Biochemist: The site on this target, a VapC family PIN domain ribonuclease from Actinomycetota, mixes acidic side chains with hydrophobic ones on a mostly helical surface. How does a minibinder cover the greasy parts while accommodating the charges?

The target sequence is: MESKKIILDTSAILTYFEGEEGKKTVEEFLIESASHEIELFIPFSAAIEFYYINFNSQGEETANQRFAMLMSLPVEVLKSIDEPYMIQAGRLKASYPISFADALIAAYVYLENASLVHKDPEYLTLENEINLITLPLKNKLT

The starting binder is: QKSEEDEDREEIRDEARIKLLKKEMKPLKKIIEVLKKKLKRIKEESKDEETVKKAEINATKKLDQLLDELNEIKKELKEAIEELRRR

The predicted pose of the binder on its target:
């Protein structure tokens, strides 16, 4: 039986660490991963983005502490950059109006046949290529 | 109706939730301790009473927010432990 595969993008990781709206959804994925109900992944590039975002906003010591916590969570970092991955990342970047960073993430989602947990509307252009789980945005103001 | 496998799955899930909540509490407790020490030093300083009061108000507000967050996590942890005990 094939386990359900979930990939967190950078914004989903930040939602968990910053306690933004949607944190509970990410918590449940973490719990499901720890209980072996799903396979939960983070692309290597999302881990890199998470680090420098925290470095820029809160400094190196905080970035190191948060990165250590991220690596202690029940997640697996996707690190493989083989020829199939390179081709799919390149194809997605060429075919859709997405950033290079988003293409690196989306290529893993495509190849793993996973669902991407995200907050970035840019991914909606990929809805016919990959499965999307869109987290709630911040509270609306009227 | 639950099977025996469903009961085992729920127990593992409850244990995972407890572990995650404890992991979330650890860095929060460290920040709270640092802030408590900072607040103690602010209250002991006598230079520029207006600056001391402003710093004290800001630190107290942050501490209250963090204590509220910690208490919410403790409540969730207690509930998860009680749920596990009922199994």
């Amino acid at each position: 039986m094939e386990s359900k595969k979930i990939i967190l993008d950078t914004s989903a990781i930040l939602t968990y660490f910053e306690g933004e709206e949607g944190k509970k959804t990410v918590e449940e994925f973490l719990i499901e991963s720890a209980s072996h109900e799903i396979e939960l992944f983070i692309p290597f590039s999302a881990a890199i983005e998470f680090y420098y975002i925290n470095f820029n906003s809160q400094g190196e010591e905080t970035a190191n502490q948060r990165f250590a916590m991220l690596m202690s969570l029940p997640v697996e970092v996707l690190k493989s950059i083989d020829e199939p991955y390179m081709i799919q990342a390149g194809r997605l970047k060429a075919s859709y109006p997405i950033s290079f960073a988003d293409a690196l993430i989306a290529a893993y989602v495509y190849l793993e046949n996973a669902s991407l947990v995200h907050k970035d509307p840019e991914y909606l252009t990929l809805e016919n290529e990959i499965n999307l789980i869109t987290l709630p945005l911040k509270n609306k103001l009227t | 109706q639950k099977s025996e496998e469903d009961e085992d799955r729920e127990e593992i899930r409850d244990e995972a939730r407890i572990k995650l909540l404890k992991k979330e509490m650890k860095p929060l407790k460290k920040i709270i301790e640092v802030l408590k020490k900072k607040l103690k030093r602010i209250k002991e300083e006598s230079k520029d009473e207006e600056t001391v009061k402003k710093a004290e108000i800001n630190a107290t507000k942050k501490l209250d927010q963090l204590l509220d967050e910690l208490n919410e996590i403790k409540k969730e942890l207690k509930e998860a432990i009680e749920e596990l005990r009922r199994r």

Structural biologist: The structures and binding effects here all come from computation, not measurement. Initially, the binder's first helix lays Leu20 against target Glu27, Leu30 and Ile31, while binder Arg13 and Arg17 pair with target glutamates.

Biochemist: What do Arg17Ile, Leu20Gln and Glu24Asp do in that helix?

Structural biologist: Predicted binding is greatly reduced. In the starting binder, Arg17 pairs with target Glu28, and Glu24 hydrogen-bonds to target Tyr16. The mutant has no reliable placement, so I can only infer that it disrupts these links and puts a polar amide on Leu20's hydrophobic patch.

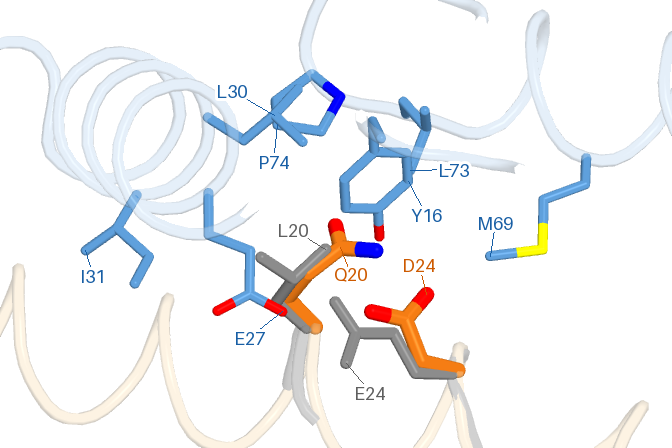
Leu20Gln and Glu24Asp overlaid on the earlier pose, with old side chains gray, new ones orange and target residues, including Tyr16, Leu30 and Ile31, blue. Each close-up shows one of several predicted models, with close polar atoms joined by dashes; the description keeps to bonds found in a majority of the models.

Biochemist: Back on the starting design, what about Ile12Val, Ala16Ile and Glu76Ile?

Structural biologist: They bring a large predicted loss, with no dependable pose. Binder Ile12 and Ala16 originally rest on target Ser35 and Ala34, where a branched residue at 16 may be too bulky. The second helix also gives up Glu76, which pairs with target Lys24.

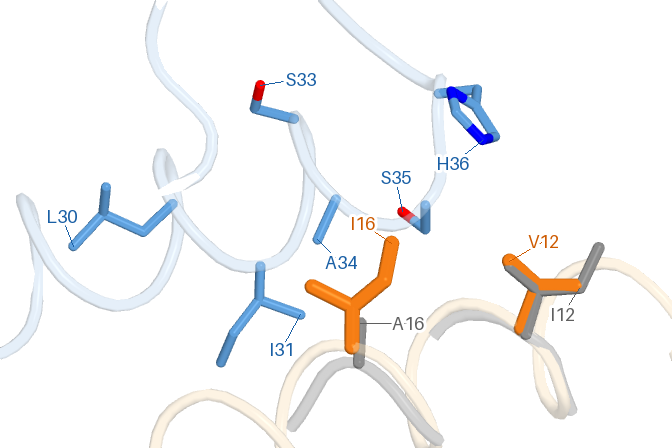
Ala16Ile and Ile12Val overlaid on the earlier pose, near target Ala34 and Ser35.

Biochemist: And Arg9Lys, Arg13Tyr and Arg17Lys?

Structural biologist: This is expected to be a much weaker binder, and its contacts are uncertain. Tyrosine cannot replace binder Arg13's salt bridges to target Glu28, Glu32 and Glu37. The lysines keep their charge but may miss arginine's broader hydrogen bonding.

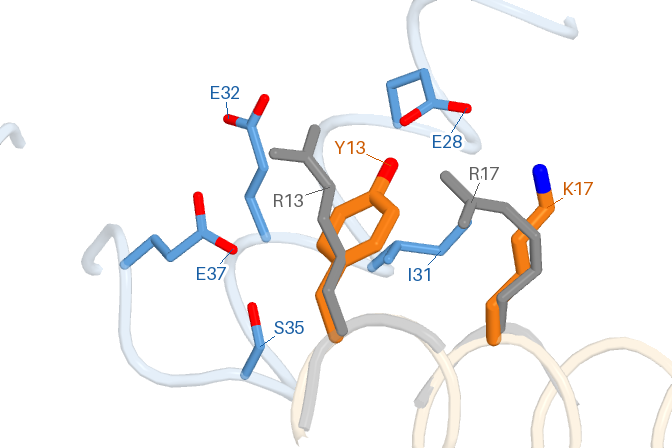
Arg13Tyr and Arg17Lys superimposed on the earlier pose, beside target Glu28, Glu32 and Glu37.

Biochemist: How do Arg9Val, Ala16Lys and Glu76Asp fare?

Structural biologist: Predicted binding falls sharply, so the start remains the running best. Binder Arg9 hydrogen-bonds to the backbone of target Ser35, which a valine side chain cannot do. Lysine may also crowd target Ala34, though no credible arrangement emerges to check this.

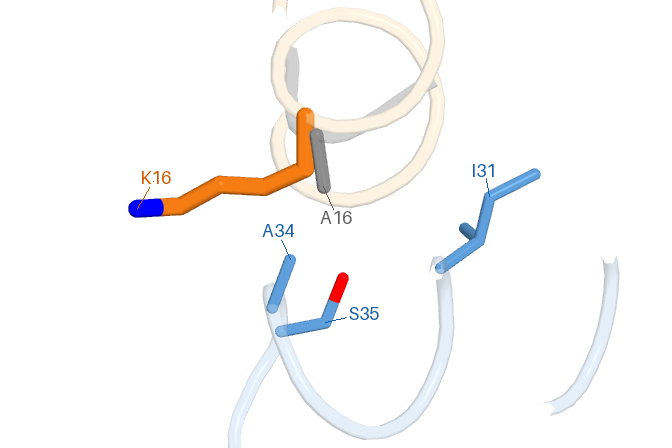
Ala16Lys beside target Ile31, Ala34 and Ser35.

Biochemist: What about Ala16Gly and Ile31Phe, with Lys62Ile on the second helix?

Structural biologist: Predicted binding is improved, making this the running best. Binder positions 31 and 62 previously lack stable contacts; now Phe31 lies against target Asn64 and Gln65, and Ile62 against target Glu61. The binder shifts, and Gly16 and Ile12 form backbone hydrogen bonds with target Ser35, although Arg13 loses target Glu37. Glycine may allow a closer approach while the hydrophobic residues extend the interface, but their contributions cannot be separated.

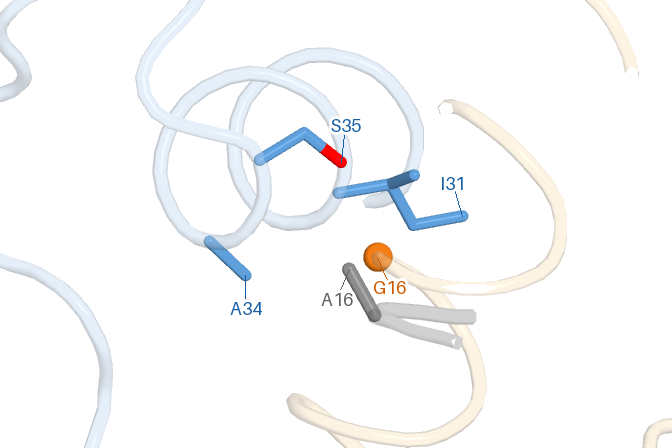
Ala16Gly with target Ile31, Ala34 and Ser35.

Biochemist: From there, what follows from Ile12Met, Glu24Tyr and Phe31Tyr?

Structural biologist: A large predicted loss, leaving the pose unresolved. In the running best, binder Glu24 hydrogen-bonds to target Tyr16 and fits against target Met69 and Leu73. An aromatic ring may not fit there, though either other mutation could also matter.

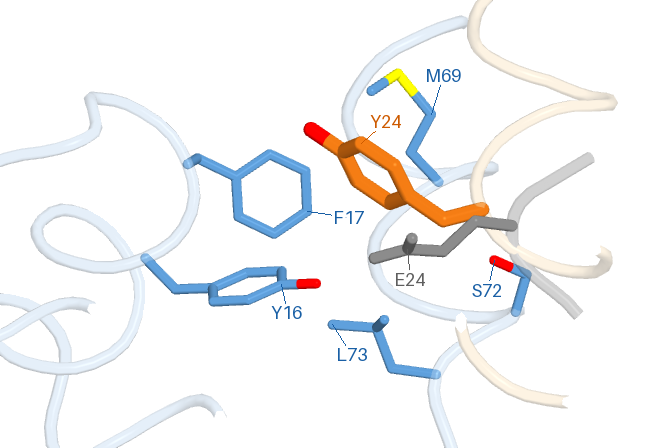
Glu24Tyr among target Tyr16, Met69 and Leu73.

Biochemist: And Lys19Arg with Lys23Ile, midway along the first helix?

Structural biologist: This design is expected to be a stronger binder, and both mutations carry forward. Binder Arg19 keeps lysine's contact with target Ala34 and adds a hydrogen bond to its backbone. Ile23 sits against target Ser72, replacing a backbone hydrogen bond there and contact with target Pro74. Either the added bond or the nonpolar packing could be responsible.

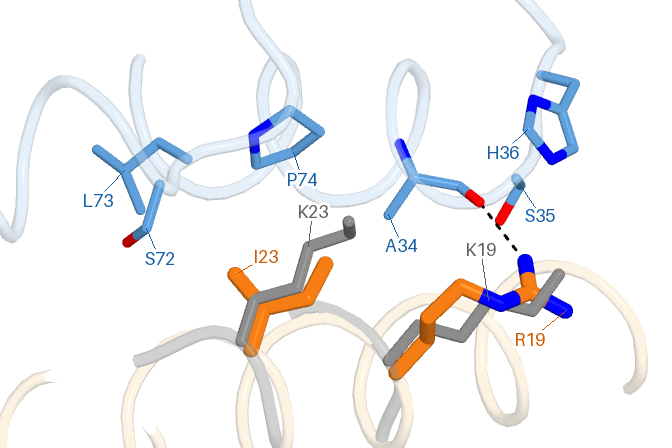
Lys23Ile and Lys19Arg with target Ala34, Ser72 and Pro74.

Biochemist: What happens with Phe31Leu and Lys36Glu?

Structural biologist: Predicted binding is much reduced, and the binder cannot be placed reliably. Its Phe31 spans target Asn64, Gln65 and Ala68, whereas Lys36 has no lasting contact. I suspect the lost ring, although extra negative charge could also hurt near an acidic target.

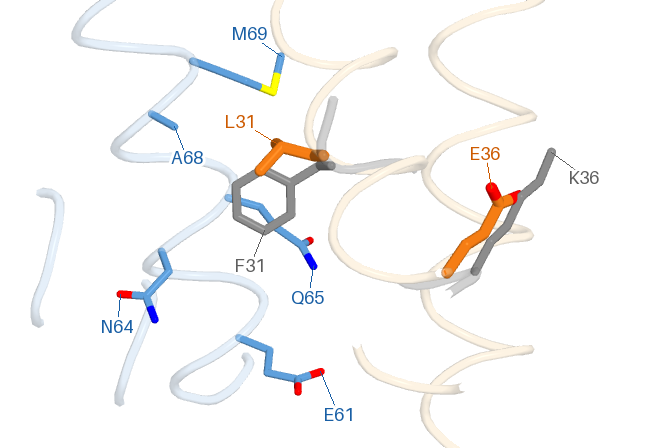
Phe31Leu and Lys36Glu with target Glu61, Asn64, Gln65 and Ala68.

Biochemist: How about Arg19Tyr, Ile23Leu and Leu28Ala?

Structural biologist: The predicted loss is large. The binder gives up Arg19's bond to target Ala34, changes its branching beside target Ser72, and trims Leu28, which only grazes target Gln65 and Met69. Without a trustworthy pose, the cause stays open.

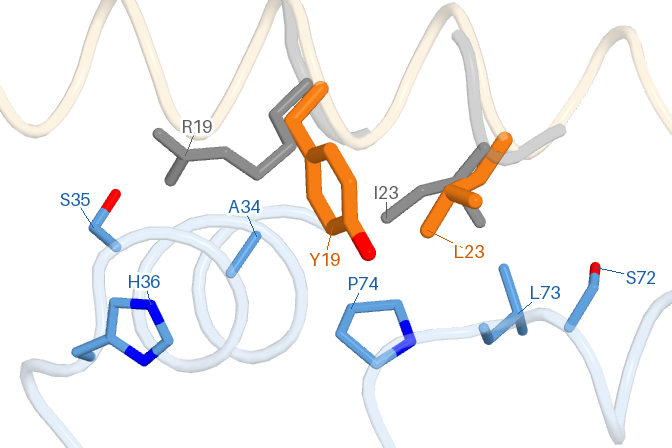
Ile23Leu and Arg19Tyr near target Ala34 and Ser72.

Biochemist: What of Arg17Phe, Leu20Met and Ile62Leu?

Structural biologist: They are expected to make a far weaker binder. Beforehand, binder Arg17 touches target Ile31, Leu20 meets target Leu30 and Pro74, and Ile62 meets target Glu61. The new contacts are unclear, but hydrophobic character alone seems insufficient.

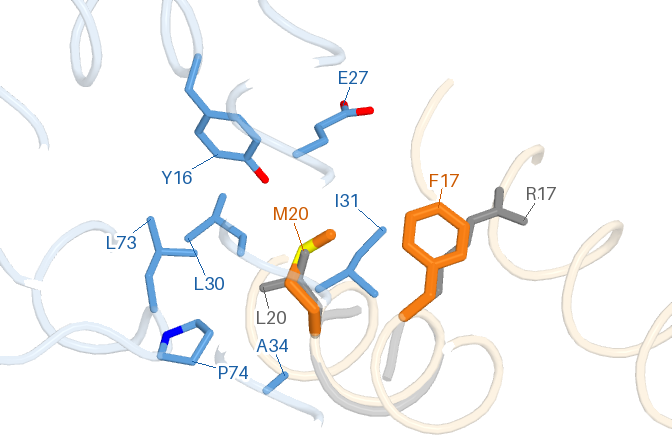
Leu20Met and Arg17Phe near target Leu30, Ile31 and Pro74.

Biochemist: Suppose the mutations are Arg13Leu, Leu20Trp and Phe31His?

Structural biologist: Predicted binding drops steeply, with no settled pose. Leucine cannot keep binder Arg13's salt bridge to target Glu28. Tryptophan may overfill the space by target Leu30, and histidine offers a smaller, more polar ring than phenylalanine.

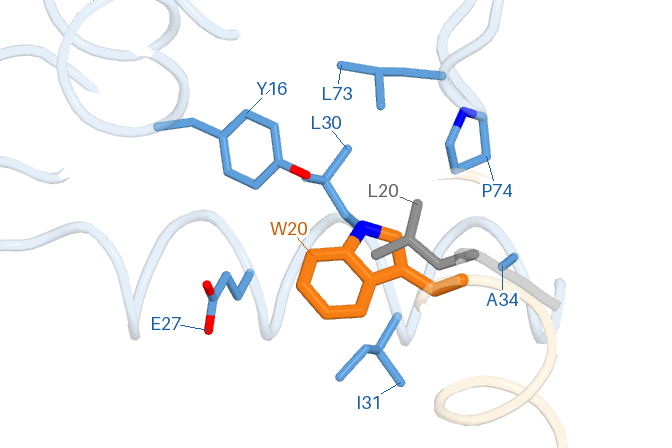
Leu20Trp among target Tyr16, Leu30, Ile31 and Pro74.

Biochemist: And Leu20His, Leu28Gln and Phe31Leu?

Structural biologist: Again there is a large predicted loss, and the geometry is uncertain. The binder's leucines become polar and its ring disappears, which plausibly erodes packing around both target Leu30 and target Ala68.

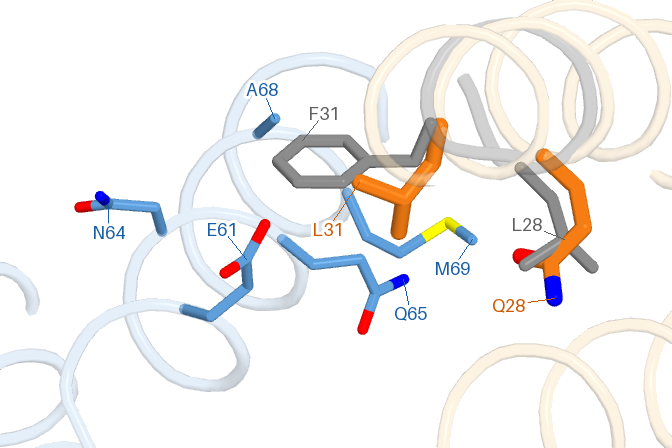
Phe31Leu and Leu28Gln overlaid on the earlier pose, near target Gln65, Ala68 and Met69.

Biochemist: What does Arg13Tyr do alongside Phe31Leu?

Structural biologist: Predicted binding is greatly reduced, without a clear pose. The binder loses the charge facing target Glu28 and the ring against target Gln65. Every design with Phe31Leu fares poorly, which suggests the ring matters, but that mutation never appears alone.

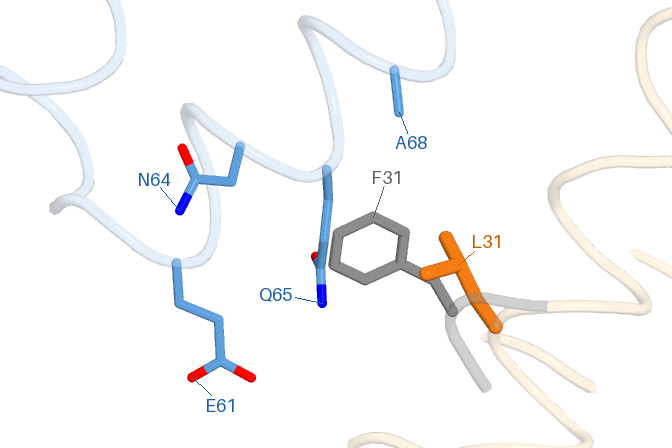
Phe31Leu beside target Asn64, Gln65 and Ala68.

Biochemist: Where do Ile12His, Arg19Tyr and Glu24Ser lead?

Structural biologist: To a much weaker predicted binder with no convincing placement. Serine is probably too short to keep binder Glu24's bond to target Tyr16, and tyrosine may not mimic Arg19 at target Ala34. Binder Ile12's bond to target Ser35 involves backbone, so histidine's effect is harder to judge.

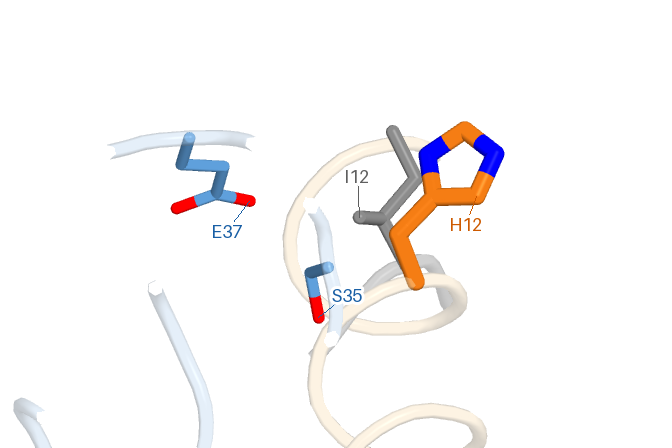
Ile12His beside target Ser35 and Glu37.

Biochemist: What about Arg19Leu, Leu20Asn and Leu66Phe?

Structural biologist: The predicted loss is severe, and the new contacts are unknown. Leucine lacks arginine's hydrogen-bond donors for target Ala34, and asparagine seems poorly suited to target Leu30 and Pro74. On the binder's second helix, Leu66 touches target Gln65, where phenylalanine might crowd.

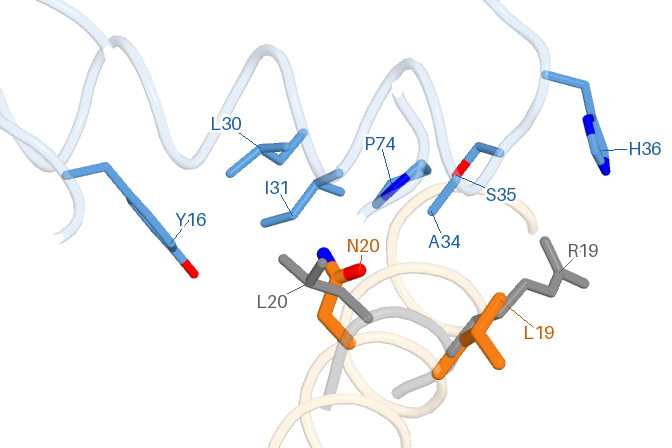
Leu20Asn and Arg19Leu superimposed on the earlier pose, near target Leu30, Ala34 and Pro74.

Biochemist: How do Pro27Gln, Leu35Thr and Glu83His compare?

Structural biologist: They give a predicted gain and join the running best. Binder Gln27 keeps proline's contacts with target Met69 and Ser72, and its backbone NH may steady the helix. Leu35 only brushes target Glu61, whereas Thr35 hydrogen-bonds to target Gln65. Binder position 83 makes no consistent contact either way.

Elsewhere, binder Arg17 pairs with target Glu27, and Leu28 and Phe31 settle onto target Met69, while Arg19, Phe31 and Leu66 lose packing against target Ala34, Asn64 and Gln65, respectively. No single mutation can take the credit.

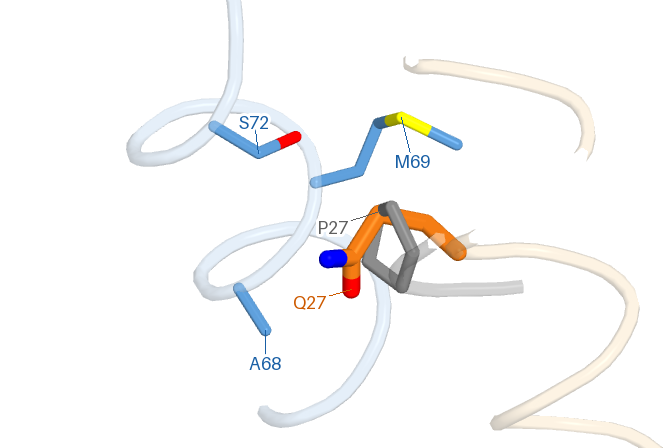
Pro27Gln with target Ala68, Met69 and Ser72.

Biochemist: And Arg19Ile, Leu20Phe and Lys38Met on that design?

Structural biologist: Predicted binding is sharply reduced. Binder Ile19 and Met38 turn glancing contacts into packing against target Ala34 and Glu61, and Phe20 adds target Tyr16 and Ile31 to leucine's partners. However, binder Ile12 loses its bond to target Ser35, Ile23 leaves target Ser72, and Arg17 parts from target Glu27, which now lies near the like-charged binder Glu24. The added packing may come at the expense of polar pairing.

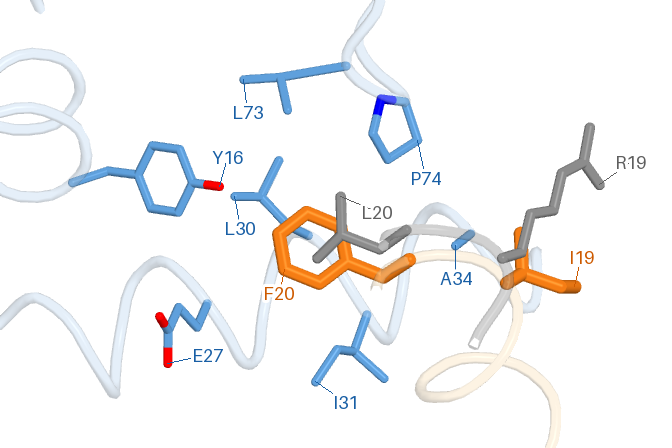
Leu20Phe and Arg19Ile among target Tyr16, Leu30, Ile31 and Ala34.

Biochemist: Which design is best overall?

Structural biologist: The one combining Ala16Gly, Lys19Arg, Lys23Ile, Pro27Gln, Ile31Phe, Leu35Thr, Lys62Ile and Glu83His. It is expected to be a far stronger binder than the start, and its interface is modelled with confidence.

Its sequence is: QKSEEDEDREEIRDEGRIRLLKIEMKQLKKFIEVTKKKLKRIKEESKDEETVKKAEINATKILDQLLDELNEIKKELKEAIEHLRRR

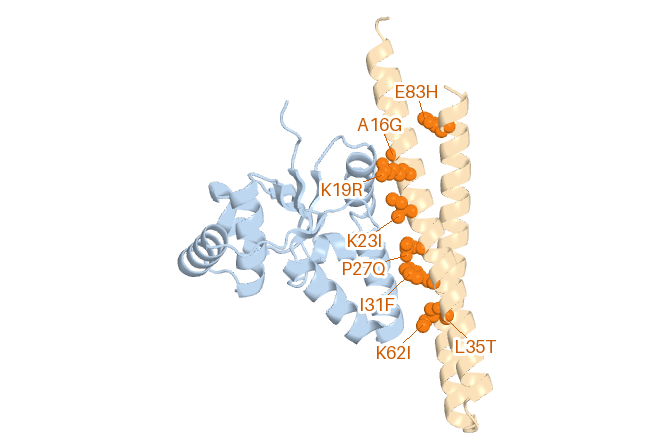
The whole final complex, with the target pale blue, the binder pale orange and side chains that differ from the start as orange spheres.

Biochemist: So what does this target want from a binder?

Structural biologist: The predictions favor arginines at binder positions 13 and 17 to meet target Glu32, Glu37 and Glu27, with Ile12 and a tiny residue at 16 near target Ser35. In the middle, they favor binder Leu20 against target Leu30 and Pro74, Ile23 against target Ser72, and Glu24 reaching target Tyr16. Further along, binder Gln27, Leu28 and Phe31 gather around target Met69, Thr35 bonds to target Gln65, and Ile62 rests on target Glu61.

They disfavor designs that add bulk at binder position 16, remove those arginines, or replace Arg19, Leu20, Glu24 or Phe31. Because the mutations come in groups, each preference is an inference, but together they point to closely fitted hydrophobic side chains that leave the salt bridges and hydrogen bonds intact.